Designing a minibinder against 3-isopropylmalate dehydratase

The target is 3-isopropylmalate dehydratase, or possibly one domain of it: MSKGAKTITGRVYVLGDNIDTDLIIPAQYLNLVPTIPAEYRKLGSYALRGLPSKFAPFVRRGKEKSDYPVIVAGRNFGCGSSREHAPIALGAAGVKAVVAESYARIFFRNAVATGELYPVEVGARICEKVKTGDEVEIDLSGNKMKLVSSGKSFDLKPIGAVAPVVEAGGLFAYARSTGMIKKAKKAVKKAPAAKKSTAKKQQKCCCCCN

The starting binder is a helical protein of 78 residues: DEEEIIKRLIEEIISLLKKYAPNYEDYTKEEIERLKKLLYEKIKENNEYAIDFIKVVKKLGEDINIYVLEKMVLEDYN

The predicted pose of the binder on its target:
Amino acid sequence: MSKGAKTITGRVYVLGDNIDTDLIIPAQYLNLVPTIPAEYRKLGSYALRGLPSKFAPFVRRGKEKSDYPVIVAGRNFGCGSSREHAPIALGAAGVKAVVAESYARIFFRNAVATGELYPVEVGARICEKVKTGDEVEIDLSGNKMKLVSSGKSFDLKPIGAVAPVVEAGGLFAYARSTGMIKKAKKAVKKAPAAKKSTAKKQQKCCCCCN
Amino acid sequence: DEEEIIKRLIEEIISLLKKYAPNYEDYTKEEIERLKKLLYEKIKENNEYAIDFIKVVKKLGEDINIYVLEKMVLEDYN
């Protein structure tokens, strides 16, 4: 039974320092359009395809999702190019959180703005204390990552105001849900008002699937 | 005429994206043209959508990027 607290569970994929955006999504795939559903899924299938062959495949051959919803990394995750495709490819592959010592600023902002994943910061060098395949539980409200096998816990830096933005599905969805901008669709006849959702109820035209 | 009004509204939105998006210089010509085409189709349906798009870009400021804006155009005003 799920709780309201944000808890992320799953196996980790462990990386080191300076994982640049070309490793995360090779430049040849930047022509894929993330807002086209089939191309979004294709971006997911290529997540971390730039890694050297010594790494186990992040996304298995023939799949569009990774078995690893959590990435653990060192310093400067997402460095290099400022393209949105990097956090998008990871999110499309099913990554829910990255736990890294630090992030390139543009990567962090893009991950939050698109809502693709939680970019979590950790003060300790945990990429040398866990292994790819380890099962973890991340408690975002308690700021802990627990290694299931041993029960060992690692302190995470508080994610703060980023959490509700990612939870909403990105900055636009967050702004809409908090009333900063008008609700979806042209059913609104007047100036937008915060937290007015009556038009949505009136717009449930169940025959639209025709 | 209506076509010229729509073009001006689109150029205003693109100008604001350029002003606010920190990585604007990394966008390809193809990406910008795709956004313009999406905006055209939506604003042609109702010119007032441009006002909403302008408001969003201004409110989000430096947190805006091309794909957040595209998602808004495609999902909220379909």

The binder starts out across a mixed surface. The target offers a loop at V33 to T35, a polar stretch from S82 to H85, a helix carrying R109 and A113, and a largely hydrophobic patch around L171, F172, M180 and I181. Every structure and outcome here is a computed prediction, and none comes from an assay. Each design is compared with the parent, meaning the best design so far.

In the starting binder, D26 hydrogen bonds to the target's S82, E62 and D76 form salt bridges with its R109 and R176, and Y67 rests against its P34, E84, H85 and I88. Does D26Q/E62Y/Y67Q/D76V make this a weaker binder? Yes, it is predicted to be far weaker, with no reliable bound structure to inspect. Losing three acids and a well-surrounded ring could each be costly, but their effects cannot be separated.

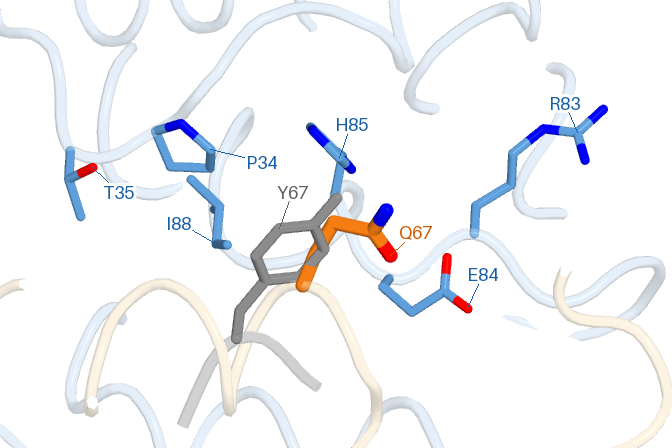
Y67Q beside the target's P34, E84, H85 and I88, with the old side chain gray, the new one orange and target residues blue. Each close-up shows one of several predicted models, with close polar atoms joined by dashes; only those that persist from model to model count as bonds in the text.

The binder's R34, in its second helix, lies against the target's V33. Can you tell whether R34E improves or worsens binding? It worsens predicted binding greatly, and the binder has no convincing placement. The change both shortens the side chain and reverses its charge, so either could be responsible.

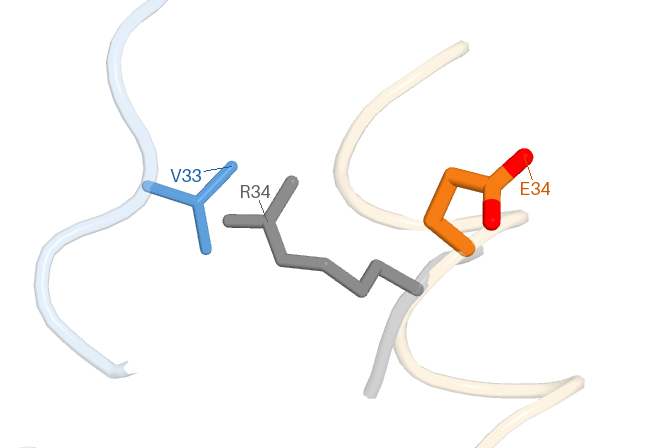
R34E near the target's V33, with the variant laid onto the parent's pose.

Besides the contacts of D26, Y67 and D76, the parent has a hydrogen bond from E70, in its fourth helix, to the target's T35. Does D26W/Y67F/E70V/D76N leave binding intact? No, the prediction is severely impaired and the complex is uncertain. Keeping a ring at 67 is not enough in this combination, which again removes three acids that make polar contacts.

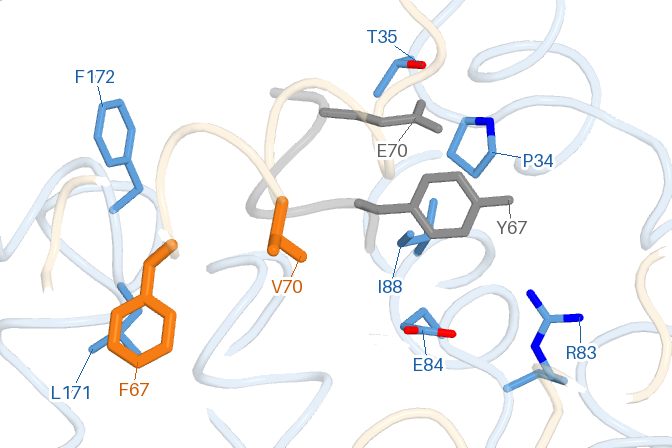
Y67F and E70V near the target's P34, T35, E84 and I88, with the variant laid onto the parent's pose.

Tyrosine can form hydrogen bonds, as the binder's E70 does with the target's T35. Is E70Y likely to strengthen binding? No, it is predicted to weaken it, and no dependable structure emerges. A hydroxyl on a rigid ring may be unable to reach the spot that the flexible carboxylate occupies.

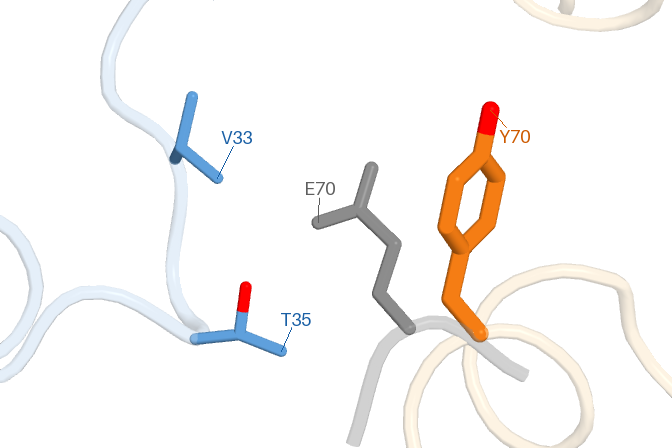
E70Y beside the target's V33 and T35.

Back at the binder's R34, which touches the target's V33, lysine would keep the positive charge. Does the binder bind better with R34K? No, it is predicted to bind far worse, without a settled position on the target. Since glutamate and lysine both fare badly, charge alone is an unlikely explanation. Arginine's reach or its broad, flat tip may be what counts.

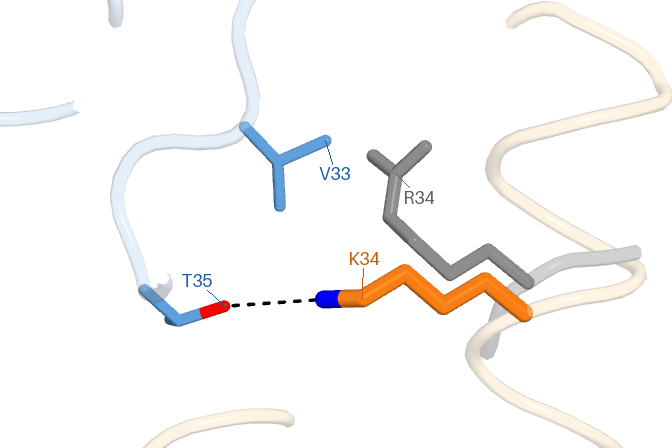
R34K beside the target's V33 and T35.

The binder's L60, V68 and M72 meet the target's L171, A113 and T114, and F172, respectively, while E62 pairs with its R109. Does L60Q/E62F/V68D/M72L make this a weaker binder? Yes, weaker in the prediction, and the binding mode is unresolved. Putting an amide and an acid where hydrophobic side chains sat is a plausible cost, though no single change can be blamed.

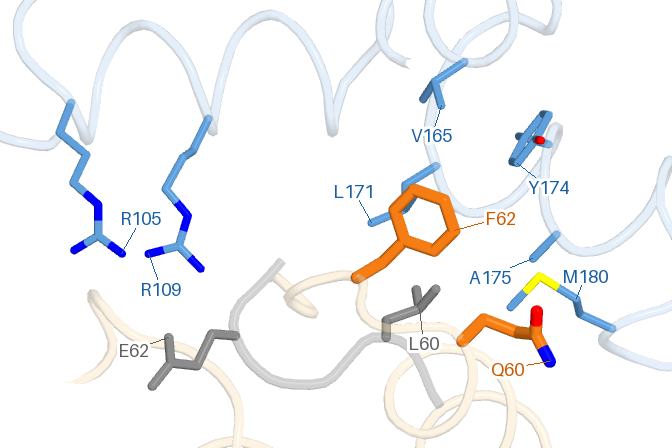
E62F and L60Q near the target's R109, L171, Y174 and M180, with the variant laid onto the parent's pose.

The ring of the binder's Y67 sits among the target's P34, E84, H85 and I88. Would you expect Y67R to improve or worsen binding? It worsens computed binding by a wide margin and leaves no trustworthy complex. Arginine might seem a good partner for E84, but the target's R83 is also nearby, and a flexible charged chain probably replaces the ring's packing poorly.

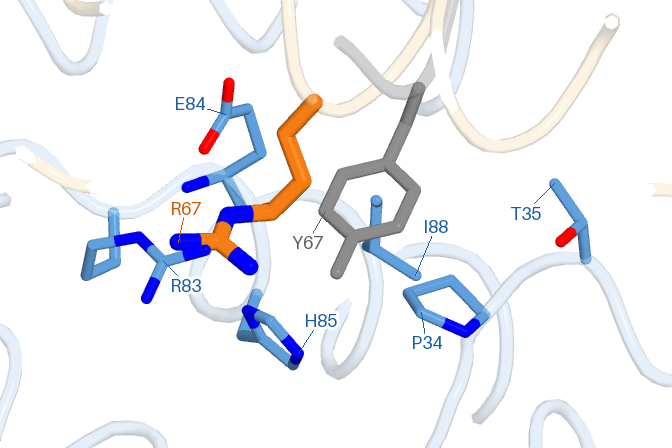
Y67R near the target's P34, R83, E84, H85 and I88, with the variant laid onto the parent's pose.

In the third helix, the binder's K59 leans on the target's M180. Does K59V leave binding intact? Yes, predicted binding is essentially untouched. Valine only grazes M180, while the binder's R34 gains a hydrogen bond to the target's T35 and a contact with its I36. The lysine's contact may be minor, or the gains may offset its loss. The starting binder remains the parent.

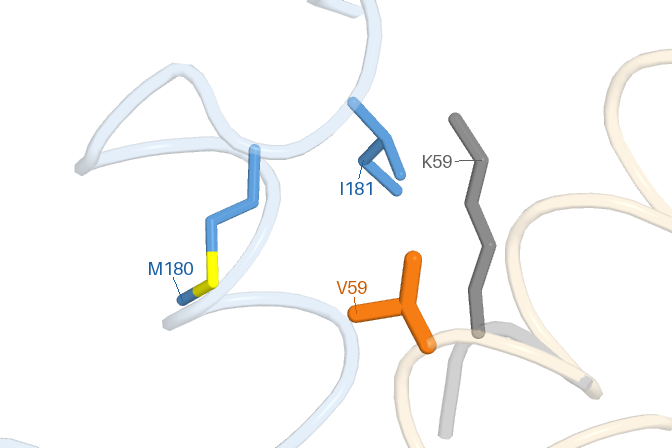
K59V beside the target's M180 and I181.

In the same helix, the binder's D52 only brushes the target's K182. Is D52E likely to strengthen binding? Yes, the prediction improves, and this design becomes the parent. The binder shifts on the target, yet E52 makes no consistent contact, so the contacts do not explain the gain. Glutamate generally suits a helix better than aspartate, which might contribute.

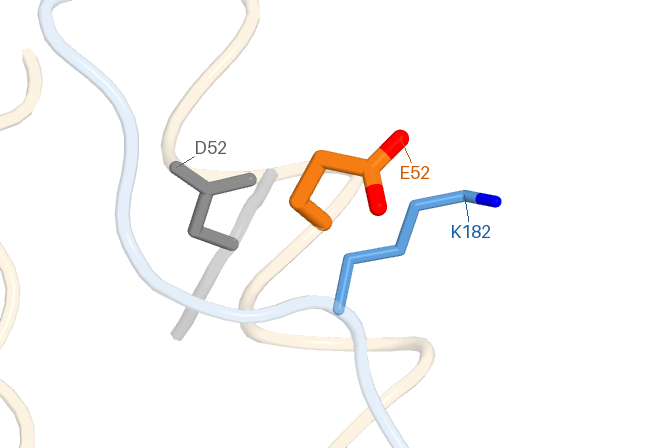
D52E near the target's K182.

In this parent, V68 of the fourth helix sits against the target's A113. Does the binder bind better with V68A? No, it is predicted to bind worse. The binder moves, bringing A68, V56, L60 and L69 against the target's F172. Those new contacts do not make up for the change, which suggests that valine's bulk helps seat the helix by A113.

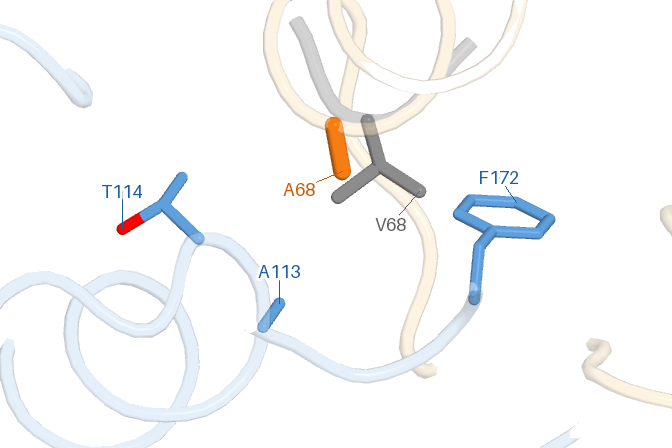
V68A with the target's A113, T114 and F172.

The binder's E70 still hydrogen bonds to the target's T35. Does E70V, on its own, make this a weaker binder? Yes, far weaker by prediction, with no credible placement. Valine's side chain cannot form that bond. Taken with E70Y, this suggests that the target's loop favors a flexible hydrogen bond acceptor here.

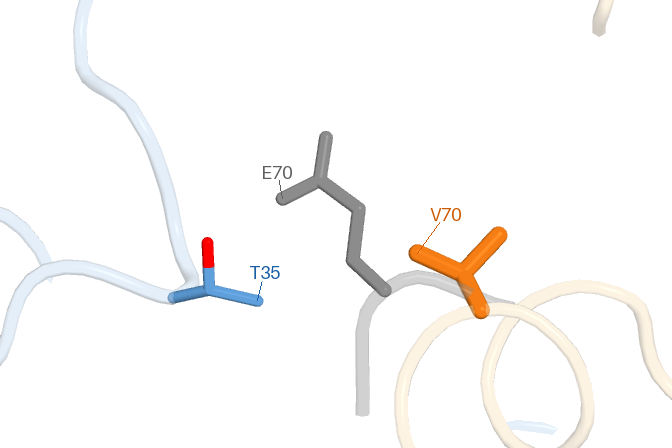
E70V near the target's T35, with the variant laid onto the parent's pose.

The binder's E62, in the loop between its third and fourth helices, now holds the target's R109 only through a backbone hydrogen bond. Can you tell whether E62F improves or worsens binding? It improves predicted binding, and this design becomes the parent. F62 keeps the bond, which needs no particular side chain, while the binder's K71 loses one to the backbone of the target's G169. These contacts do not account for the gain. E62F also appeared in an earlier, weaker combination, a reminder that a group's result says little about each member.

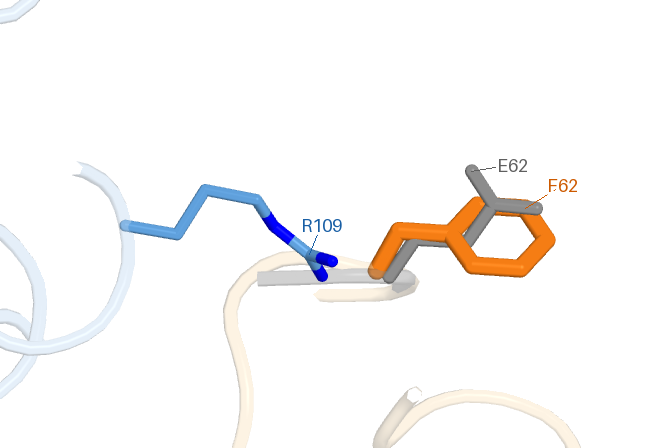
E62F beside the target's R109.

In the same loop, the binder's I64 makes only glancing contact with the target's L171. Does I64L leave binding intact? No, it impairs modelled binding. L64 has no lasting target contact, and the binder shifts. Its N23 and Y77 gain contacts with the target's S82 and A184, but its D63 leaves L171. Isoleucine branches closer to the backbone than leucine does, and that shape may help set the loop.

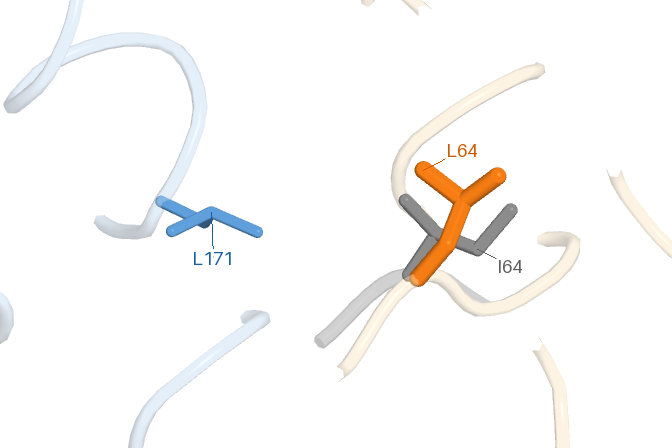
I64L near the target's L171.

The binder's L9 and Y49 have no regular contact with the target, F62 has its backbone bond to the target's R109, and I64 skims its L171. Is L9K/Y49R/F62L/I64T likely to strengthen binding? Yes, it is predicted to, and all four changes pass into the new parent. The binder repositions, and R49 lies against the target's F172 and hydrogen bonds to the backbone of K182, despite the like charge of R176 nearby. L62 now meets the target's L171, T64 lightly touches its A113 and L171, and K9 makes no steady contact.

Elsewhere, the binder's E48 gains a salt bridge to the target's K182, E52 reaches its I181, and N23 settles against its S82. The binder's V56 lets go of I181, and L60 and D63 let go of L171. A better grip by the third helix may explain the gain, but this design alone cannot assign credit.

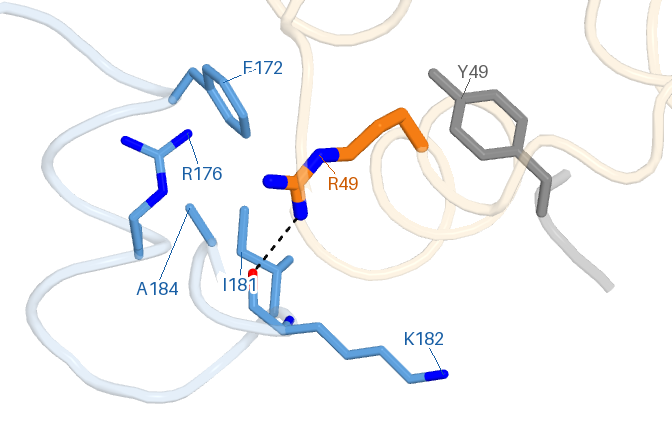
Y49R with the target's F172, R176 and K182, with the old binder laid onto the new pose.

The binder's L60 now nestles against the target's Y174 and M180. Does the binder bind better with L60Q? No, it is predicted to bind far worse. Q60 keeps M180 but loses Y174, and the binder shifts. Its R49, F53 and V56 pick up contacts, but the E48 salt bridge goes, along with K55's bond to the backbone of the target's M180 and P22's contact with its R109. A polar amide probably suits this greasy surface poorly, and the disturbance spreads across the interface.

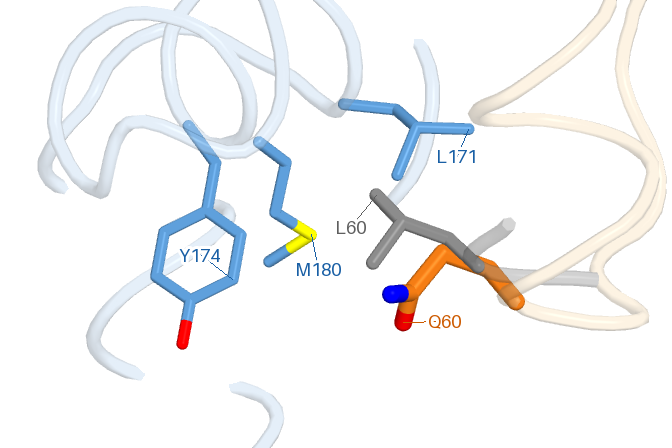
L60Q with the target's L171, Y174 and M180.

The binder's E52 now touches the target's I181 and hydrogen bonds to the backbone of its K182. Does returning to aspartate with E52D make this a weaker binder? No, predicted binding is about the same, and the parent keeps E52. D52 retains I181 but loses the hydrogen bond, while the binder's Y67 gains packing against the target's E84. Glutamate's earlier advantage seems to depend on the surrounding sequence and pose.

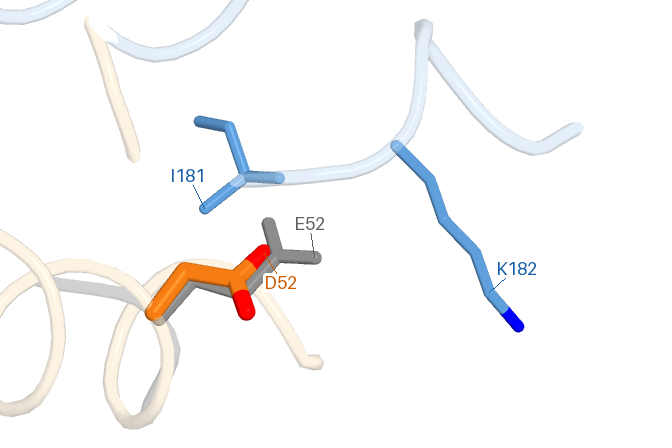
E52D beside the target's I181 and K182.

The binder's R49 lies along the target's F172 and bonds to the backbone of K182, close to the positive R176. Would you expect R49S to improve or worsen binding? It worsens predicted binding, and R49 stays. Serine makes no stable target contact. The binder's F53 and V56 move onto the target's F172, and V56 onto I181, but V68 loses the target's L171 and E75 loses F172. Arginine's long reach appears to be worth any repulsion, which supports a role for it in the four-change gain.

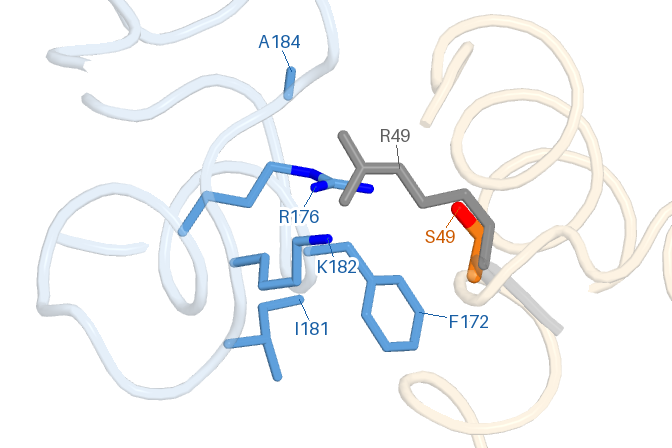
R49S with the target's F172, R176 and K182.

The best design overall carries L9K/Y49R/D52E/E62L/I64T. It is predicted to bind far better than the starting binder, with a confidently modelled interface: DEEEIIKRKIEEIISLLKKYAPNYEDYTKEEIERLKKLLYEKIKENNERAIEFIKVVKKLGLDTNIYVLEKMVLEDYN

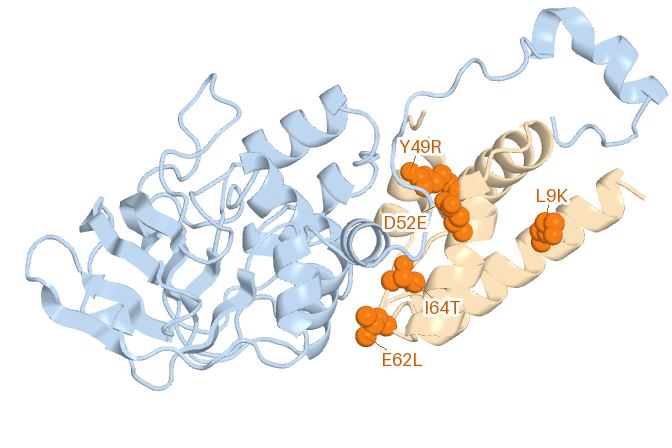
The final complex, with the target pale blue, the binder pale orange and side chains that differ from the start as orange spheres.

The predictions favor a binder that holds both sides of this site. On one side, they favor arginine at binder position 34 against the target's V33, glutamate at 70 bonding to its T35, and tyrosine at 67 among its P34, I88, T114 and E116. The binder's N23, D26, Y27 and E31 supply polar partners for the target's S82 to E84, and D63 pairs with its R109, although none of these was changed alone.

On the other side, they favor leucine at binder position 60 against the target's Y174 and M180, valine at 68 against its A113 and L171, and arginine at 49 reaching its F172 and K182. Position 52 accepts either acid in the final pose, 59 tolerated valine in the starting binder, and the best designs have a hydrophobic residue at 62. The predictions argue against replacing R34 even with lysine, swapping E70 for tyrosine or valine, putting arginine at 67, glutamine at 60 or leucine at 64, and trimming the side chains at 49 or 68.